# Varying a minibinder against a bacterial response regulator

The target was a two-component system response regulator protein from Cytophagales, and the sequence used may represent just one of its domains. The site considered here consists of several β-strands and their neighboring loops.

Target sequence: MKEVLKDYSTKSNGNNNGKRTLQKENKLLVKDALFVRNKGNLVKVKFKDIMWMKGDGNYTTLVTRDSVYSLRNILKEFESVLPEEEFIRIHKSYIVRIEEILTINPKELTVGKDSVPVGRTYYQNLINGINKLGSGGGE

Starting minibinder: DSFLANPERRARFERWERERSELNRAFDALEAALGPLTPEEQEELDRLQDEAHEALLEEPFGGDQ

Predicted complex (target, then binder):
């Protein structure tokens, strides 16, 4: 059992539910960032630094400009706390930062230089939500 | 650009992601079968994941600095 598991760690990324959380109470809310648990610490990750994330069962991989995190949170939990004007779910397993999208087609999009799949049922909503990524905004 | 803009990092990330997905599923299956992980098992899992994460990041010498 242990030999299979030597290369990974998850304990630290599920413990934002202590006596008080940063969610609904918002007393300690940092409005432009998330705190994620990494190596026994809560690490601040600004929304603008989050490029995309991928859900896999009870875990979400969070890809930022400077690092990658594996968090014991389902993708829906991120969807519920991320600003909807800044992030969009484009696949059952992926959420991306809208401002970082560079190209889109029905099967995939690029976020910076990363390729991310687009779910068949998500494409139309994606296109409707990203009309013109420019100075106009707010469509 | 993301952390993965470097092709070498992307390749390491893809390998890391597969291994991590398998590990996470194995621990989920263990918890489903035997109940919550013991503190010792949780510490071991945390250590393994920290080691894997550090290995993914240590490539700064690999030329994208």

The target's strands offer nonpolar and aromatic side chains (M51, W52, Y59, V63, V68, Y69), hydroxyl groups (T61, T64, S70) and charges (K54, D56, D114). Its loops add K39, R65, R72 and K113, all basic. The 65-residue binder had two helices preceded by an N-terminal loop, and at the start it could not be placed reliably on the target.

All structures and shifts in binding described here were computed, and none was checked by measurement. Each variant was built from the current lead, the best design up to that point, and compared with it. The changes always refer to binder residues.

## F3T + Q49F + D50A

F3T + Q49F + D50A was predicted to destabilize the complex. It removed an aromatic ring from the N-terminal loop and made two polar positions in helix 2 hydrophobic. Neither design had a dependable placement, so no contact could explain the result. The starting design remained the current lead.

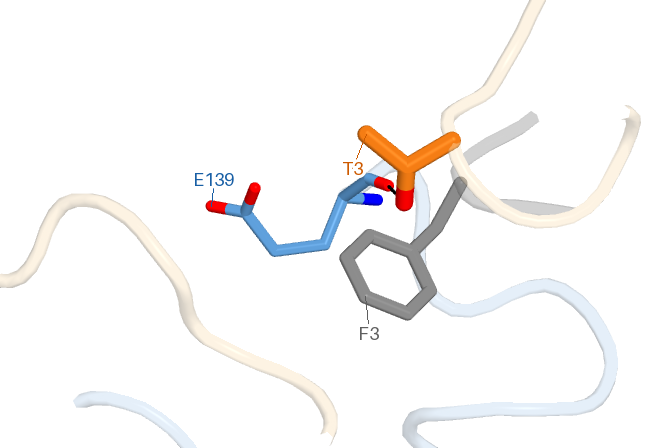
F3T near target E139, with the old binder laid onto the new pose; close-ups show the old side chain in gray, the new one in orange and target residues in blue. Throughout, dashed lines are the polar contacts of just the one model drawn; the text counts only contacts that most of the models share.

## W16H + P60K

W16H + P60K ranked worse and was dropped. Helix 1 received a smaller, more polar ring, and a rigid proline in helix 2 became a flexible, positive lysine. The binding geometry was uncertain both before and after.

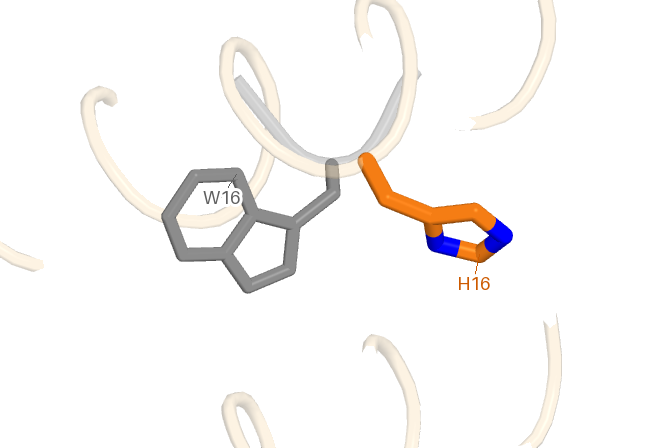
W16H, with the old binder overlaid on the new pose and no target residue near enough to draw.

## D1Q + E17D + E31A

With D1Q + E17D + E31A, predicted binding was essentially unchanged. The variant neutralized the N-terminal side chain, shortened one acid in helix 1 and removed another. It still had no reliable position on the target and was not kept.

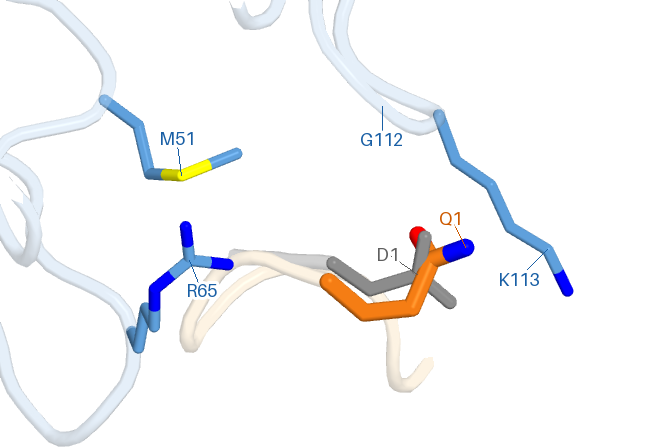
D1Q beside target M51, R65, G112 and K113.

## L23Y + L56F

L23Y + L56F came out about level in the prediction. Turning a leucine in each helix into an aromatic residue added bulk but left the placement unresolved, and the starting design stayed.

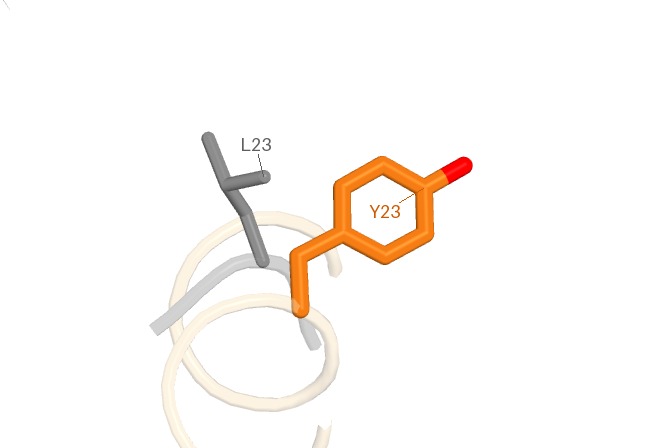
L23Y, with the old binder overlaid on the new pose and the target too distant to draw.

## E17D + E31A + Q42W

E17D + E31A + Q42W was predicted to stabilize the complex and became the current lead. The binder now had a credible pose, in which D17 on helix 1 formed a salt bridge with target K54. Neither A31 nor W42, on helix 2, made lasting contact with the target.

An acid is a natural partner for a lysine, but E17D + E31A had made no difference when combined with D1Q. The salt bridge therefore could not take the credit alone, since gaining W42 or retaining D1 may also have mattered.

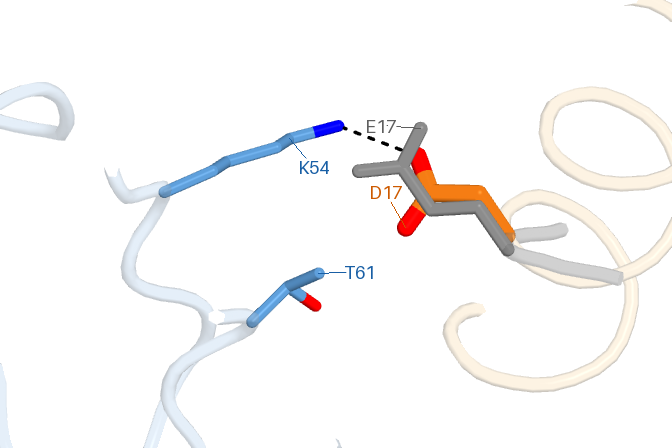
E17D with target K54 and T61.

## S2M + S21K

Predicted binding was reduced by S2M + S21K, and the variant was set aside. In the current lead, S2 in the N-terminal loop rested against target M51 and hydrogen-bonded to D114, while S21 in helix 1 only grazed D56. After the changes, the pose became uncertain again. Methionine lacks the hydroxyl of serine and takes more room, which may have unsettled the loop, although the lysine could also have been responsible.

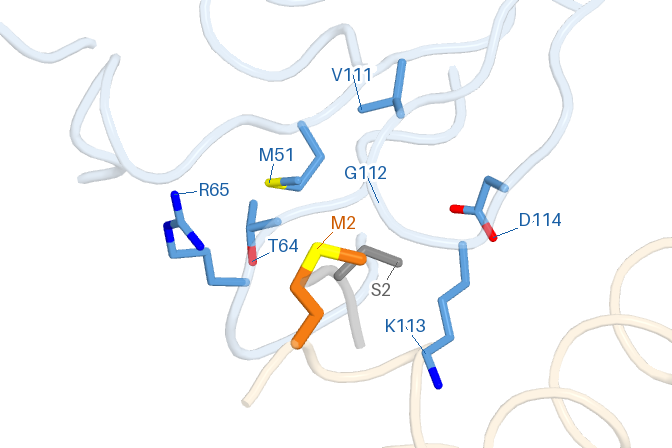
S2M among target M51, T64, R65, V111, G112, K113 and D114.

## R20S + D46N

R20S + D46N ranked better and was carried forward. R20 in helix 1 had formed a salt bridge with target D56 and a hydrogen bond to T61, and D46 in helix 2 had lightly touched R72. The binder shifted, and neither replacement held a steady contact in that model. The lost interactions did not explain the gain, though removing a long arginine may have allowed a better overall fit.

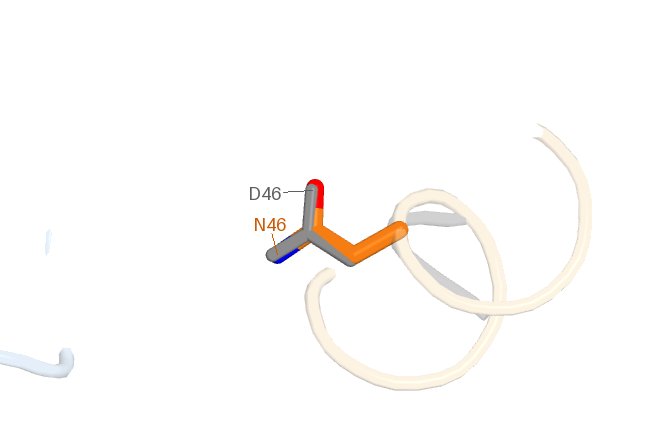
D46N, with the old binder superimposed on the new pose and no target residue in drawing range.

## W16H + P60K on the updated binder

W16H + P60K was expected to enhance affinity this time, and it became the current lead. W16 had lain against target T61 and S70, whereas the smaller H16 just brushed T61. Position 60 stayed out of the interface.

The pose moved again, bringing binder L4 against target W52, A5 against K113 and F13 against V63. A smaller ring may have let the loop and helix 1 settle onto this largely nonpolar surface, though its effect was not separated from that of P60K. The same pair had ranked worse in the starting design, a reminder that a change depends on the sequence around it.

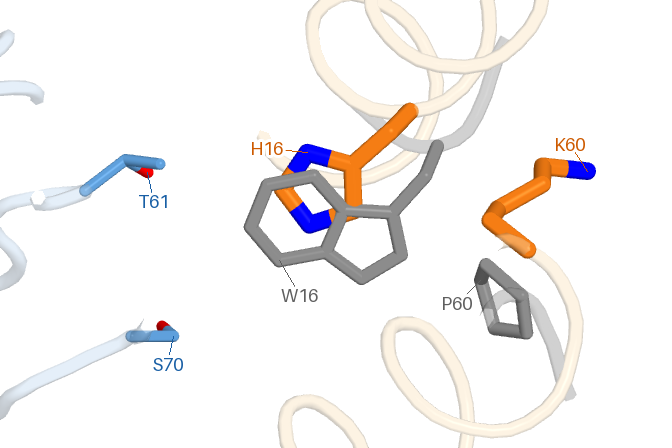
W16H + P60K, with target T61 and S70.

## W42R + A52R

W42R + A52R came out ahead in the prediction and was adopted. Neither helix 2 position engaged the target before or after, and binder L4 lost its contact with target W52, so the contacts offered no explanation. Arginine generally suits an exposed helix face and might have complemented the many acidic residues of this helix.

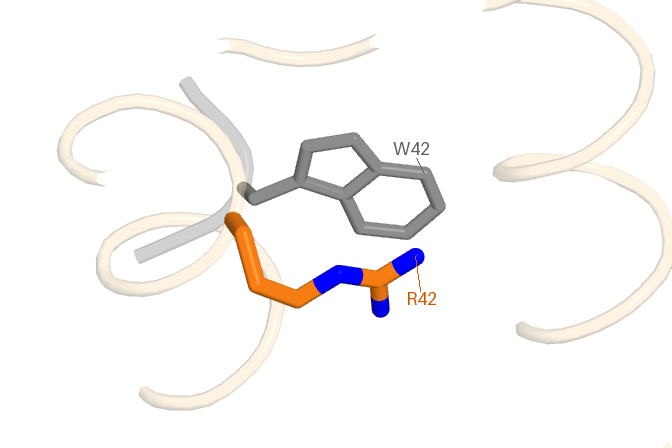
W42R, with no target residue close enough to draw.

## A5S + L57Y

A5S + L57Y was predicted to destabilize the complex and was discarded. In the N-terminal loop, A5 had sat against target K113, but serine hardly reached it, and the salt bridge from binder D1 to K113 disappeared. Binder L4 gained a contact with D114.

In helix 2, Y57 kept the leucine's contacts with target V68, Y69 and S70 and added a hydrogen bond to the V68 backbone. The weaker hold on K113 may have outweighed that addition, or the larger ring may have fitted less well.

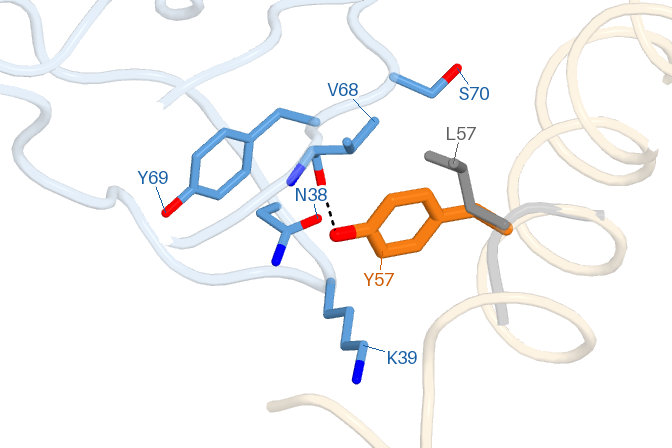
L57Y near target N38, K39, V68, Y69 and S70, with the old binder laid onto the new pose.

## Q49K + E58I

Q49K + E58I ranked far worse and was rejected. Both positions lie in helix 2. K49 leaned on target Y59 as the glutamine had, but I58 could not replace the salt bridge from E58 to target K39. Binder L57 also lost contact with V68, while L4 regained W52.

The broken charge pair was a plausible cause. Both changes also made the helix less negative, which may be unfavorable opposite target K39 and R72.

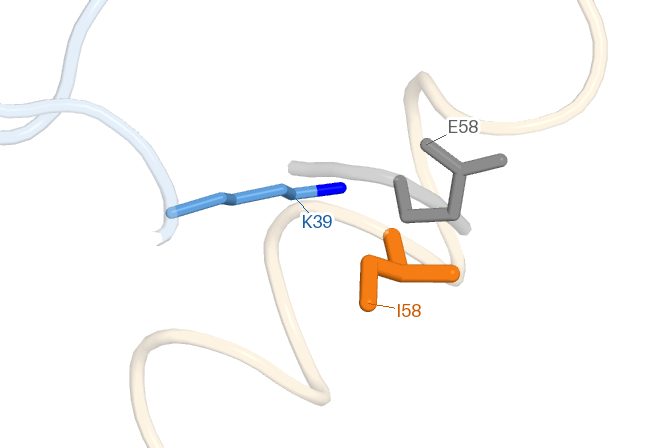
E58I beside target K39.

## D1Q + H16Y + K60P

D1Q + H16Y + K60P left predicted binding about the same, so the current lead stayed. Y16 lay more firmly on target T61 than histidine had and hydrogen-bonded to T61 and S70. Binder H53 gained a hydrogen bond to S70 and L4 a contact with D114, while position 60 remained uninvolved.

Meanwhile, Q1 gave up the salt bridge to target K113 and only skimmed R65. Binder S2 left M51, and F3 lost its backbone hydrogen bonds with T64 and R65. Gains along the helices may have offset these losses in the loop.

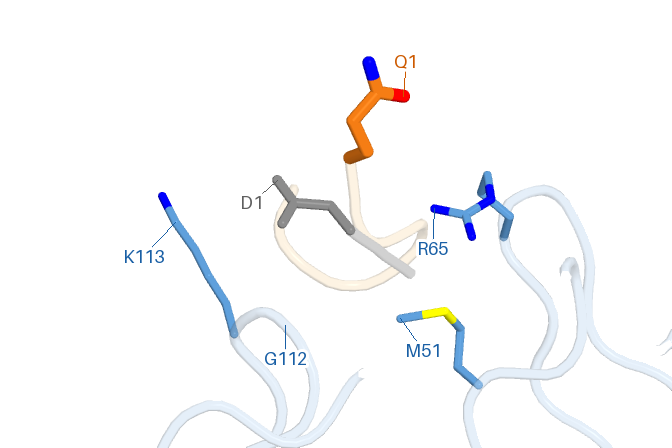
D1Q with target M51, R65, G112 and K113.

## N46D + H53N

N46D + H53N was expected to reduce affinity sharply and was not kept. In helix 2, N46 had by now come to rest against target R72. D46 preserved that contact and added a salt bridge and a backbone hydrogen bond. N53 still touched target Y59, but without the histidine ring. Elsewhere, binder F13 lost V63, while L4 gained W52 and V68 and N24 gained Y59.

Added contacts thus did not guarantee a better prediction. The histidine may have fitted the tyrosine better than asparagine could, although aspartate at position 46 was not cleared of blame.

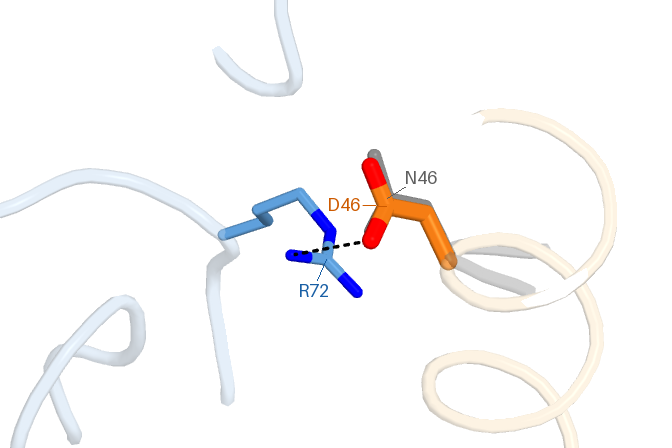
N46D next to target R72.

## F3E + N46L

F3E + N46L ranked about the same and was not adopted. F3 had lain along target D66, S67 and V68, with backbone hydrogen bonds to T64 and R65. E3 kept none of this, whereas L46 rested against R72 much as asparagine had.

The pose shifted, and binder D1 and S2 lost their holds on K113 and M51. In their place, binder N6 formed a backbone hydrogen bond with K113, and R9 a salt bridge with D114. This alternative attachment may have compensated for the losses.

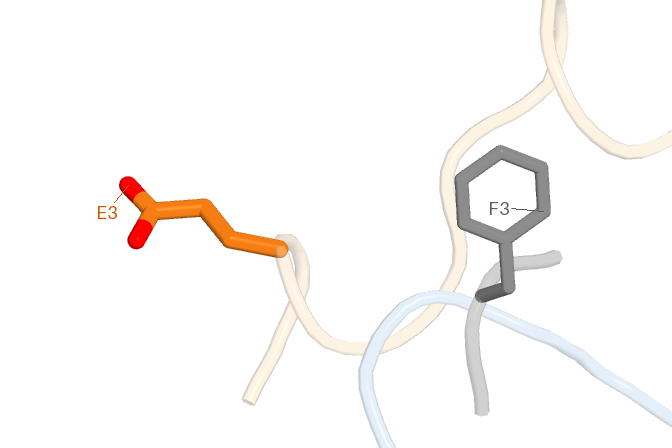
F3E, with the old binder overlaid on the new pose and no target residue near enough to show.

## S2Y + H53L

S2Y + H53L fell far behind in the prediction and was dropped. Y2 kept the serine's interactions with target M51 and D114, reached V63 and G112, and hydrogen-bonded to W52. However, binder D1 lost K113, and F3 lost its backbone bond to T64, suggesting that the bulky ring displaced its neighbors.

L53 still contacted target Y59. Both variants that replaced H53 ranked far worse, which pointed to a preference for histidine, although each also carried another change.

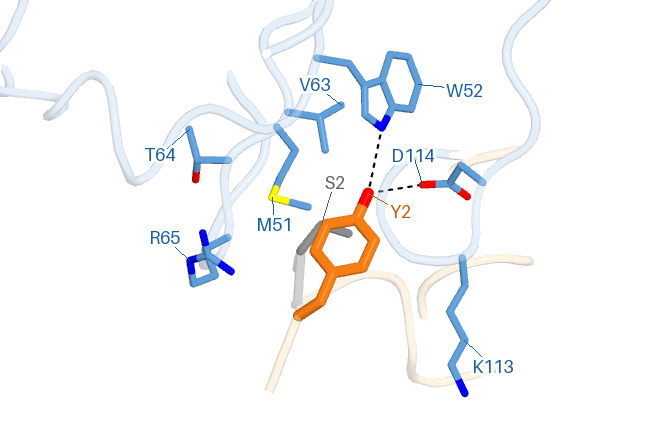
S2Y among target M51, W52, V63, T64, R65, K113 and D114, with the old binder laid onto the new pose.

## R10L + L57E

Predicted binding was greatly reduced by R10L + L57E, which was rejected. R10 in helix 1 had formed a salt bridge with target D114, and leucine made no lasting contact in its place. L57 had covered target V68, Y69 and S70, whereas E57 only grazed K39 and S70. Binder F13 lost V63, and L4 gained V68.

Either change could have been costly, since one removed a charge partner and the other put a charge where a largely nonpolar patch had been covered.

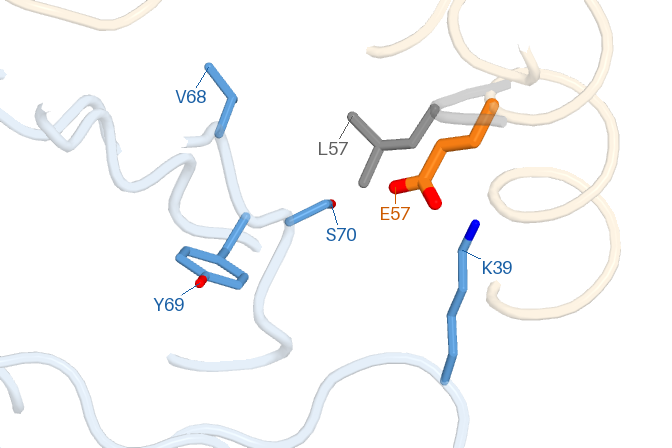
L57E with target K39, V68, Y69 and S70.

## E8D + A11E

E8D + A11E was predicted to stabilize the complex and became the current lead. Neither position, both near the start of helix 1, had a steady target contact before or after. Acidic residues often stabilize the N-terminal end of a helix, and extra negative charge might suit the site's basic residues, but the contacts could not establish either explanation.

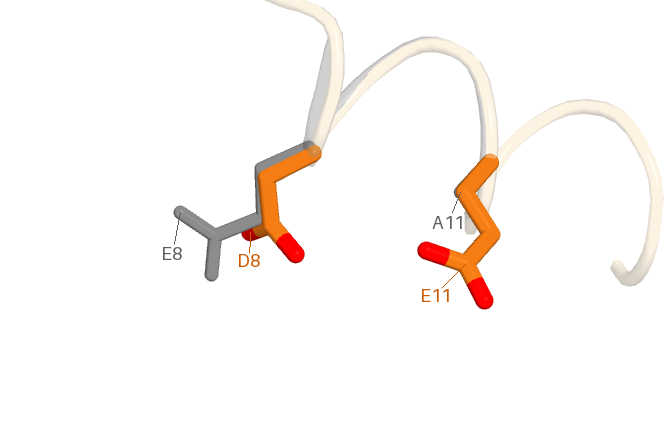
E8D + A11E, with the old binder superimposed on the new pose and the target outside drawing range.

## The resulting design

That variant was the best overall. It ranked far better than the start and had a confidently predicted interface. It carried E8D + A11E + W16H + E17D + R20S + E31A + Q42R + D46N + A52R + P60K, with position 42 having passed through tryptophan.

Final minibinder: DSFLANPDRRERFERHDRESSELNRAFDALAAALGPLTPEEREELNRLQDERHEALLEEKFGGDQ

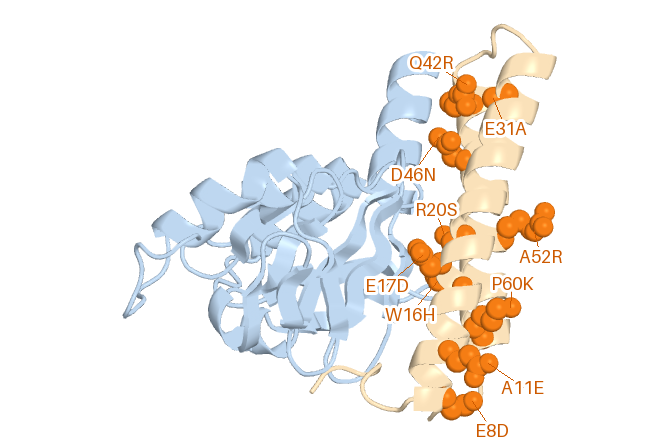
The whole final complex, with the target in pale blue, the binder in pale orange and side chains that differ from the start as orange spheres.

## What the predictions favor at this site

The predictions favored nonpolar side chains over the target's strands. Binder F13 covered target W52, T61, V63 and V68, L4 met V63, and L57 lay against V68, Y69 and S70. Binder Q49 and H53 rested on target Y59, with histidine apparently preferred at position 53.

Complementary charges surrounded that core. Acidic binder residues paired with basic target residues: D1 with K113, D17 with K54, E43 and D50 with R72, and E58 with K39. Binder D50 also hydrogen-bonded to Y59, E54 lay against K39, and the neutral N46 touched R72. Target D56 took a salt bridge from binder R25 and a hydrogen bond from N24. Binder R10 ended up hydrogen-bonded to the K113 backbone.

In the N-terminal loop, the models favored a small hydrogen-bonding S2 beside target M51 and D114, and a small nonpolar A5 against K113. F3 paired its backbone with target T64 and R65, although a variant without it ranked about equally.

The predictions argued against enlarging position 2, replacing H53, putting a charge or a tyrosine at 57, or removing the charges at 10 and 58. Every variant combined several changes, so these preferences remain inferences. Extra contacts were a poor guide when they came at the cost of existing ones, and several favorable variants changed only positions with little or no direct contact with the target.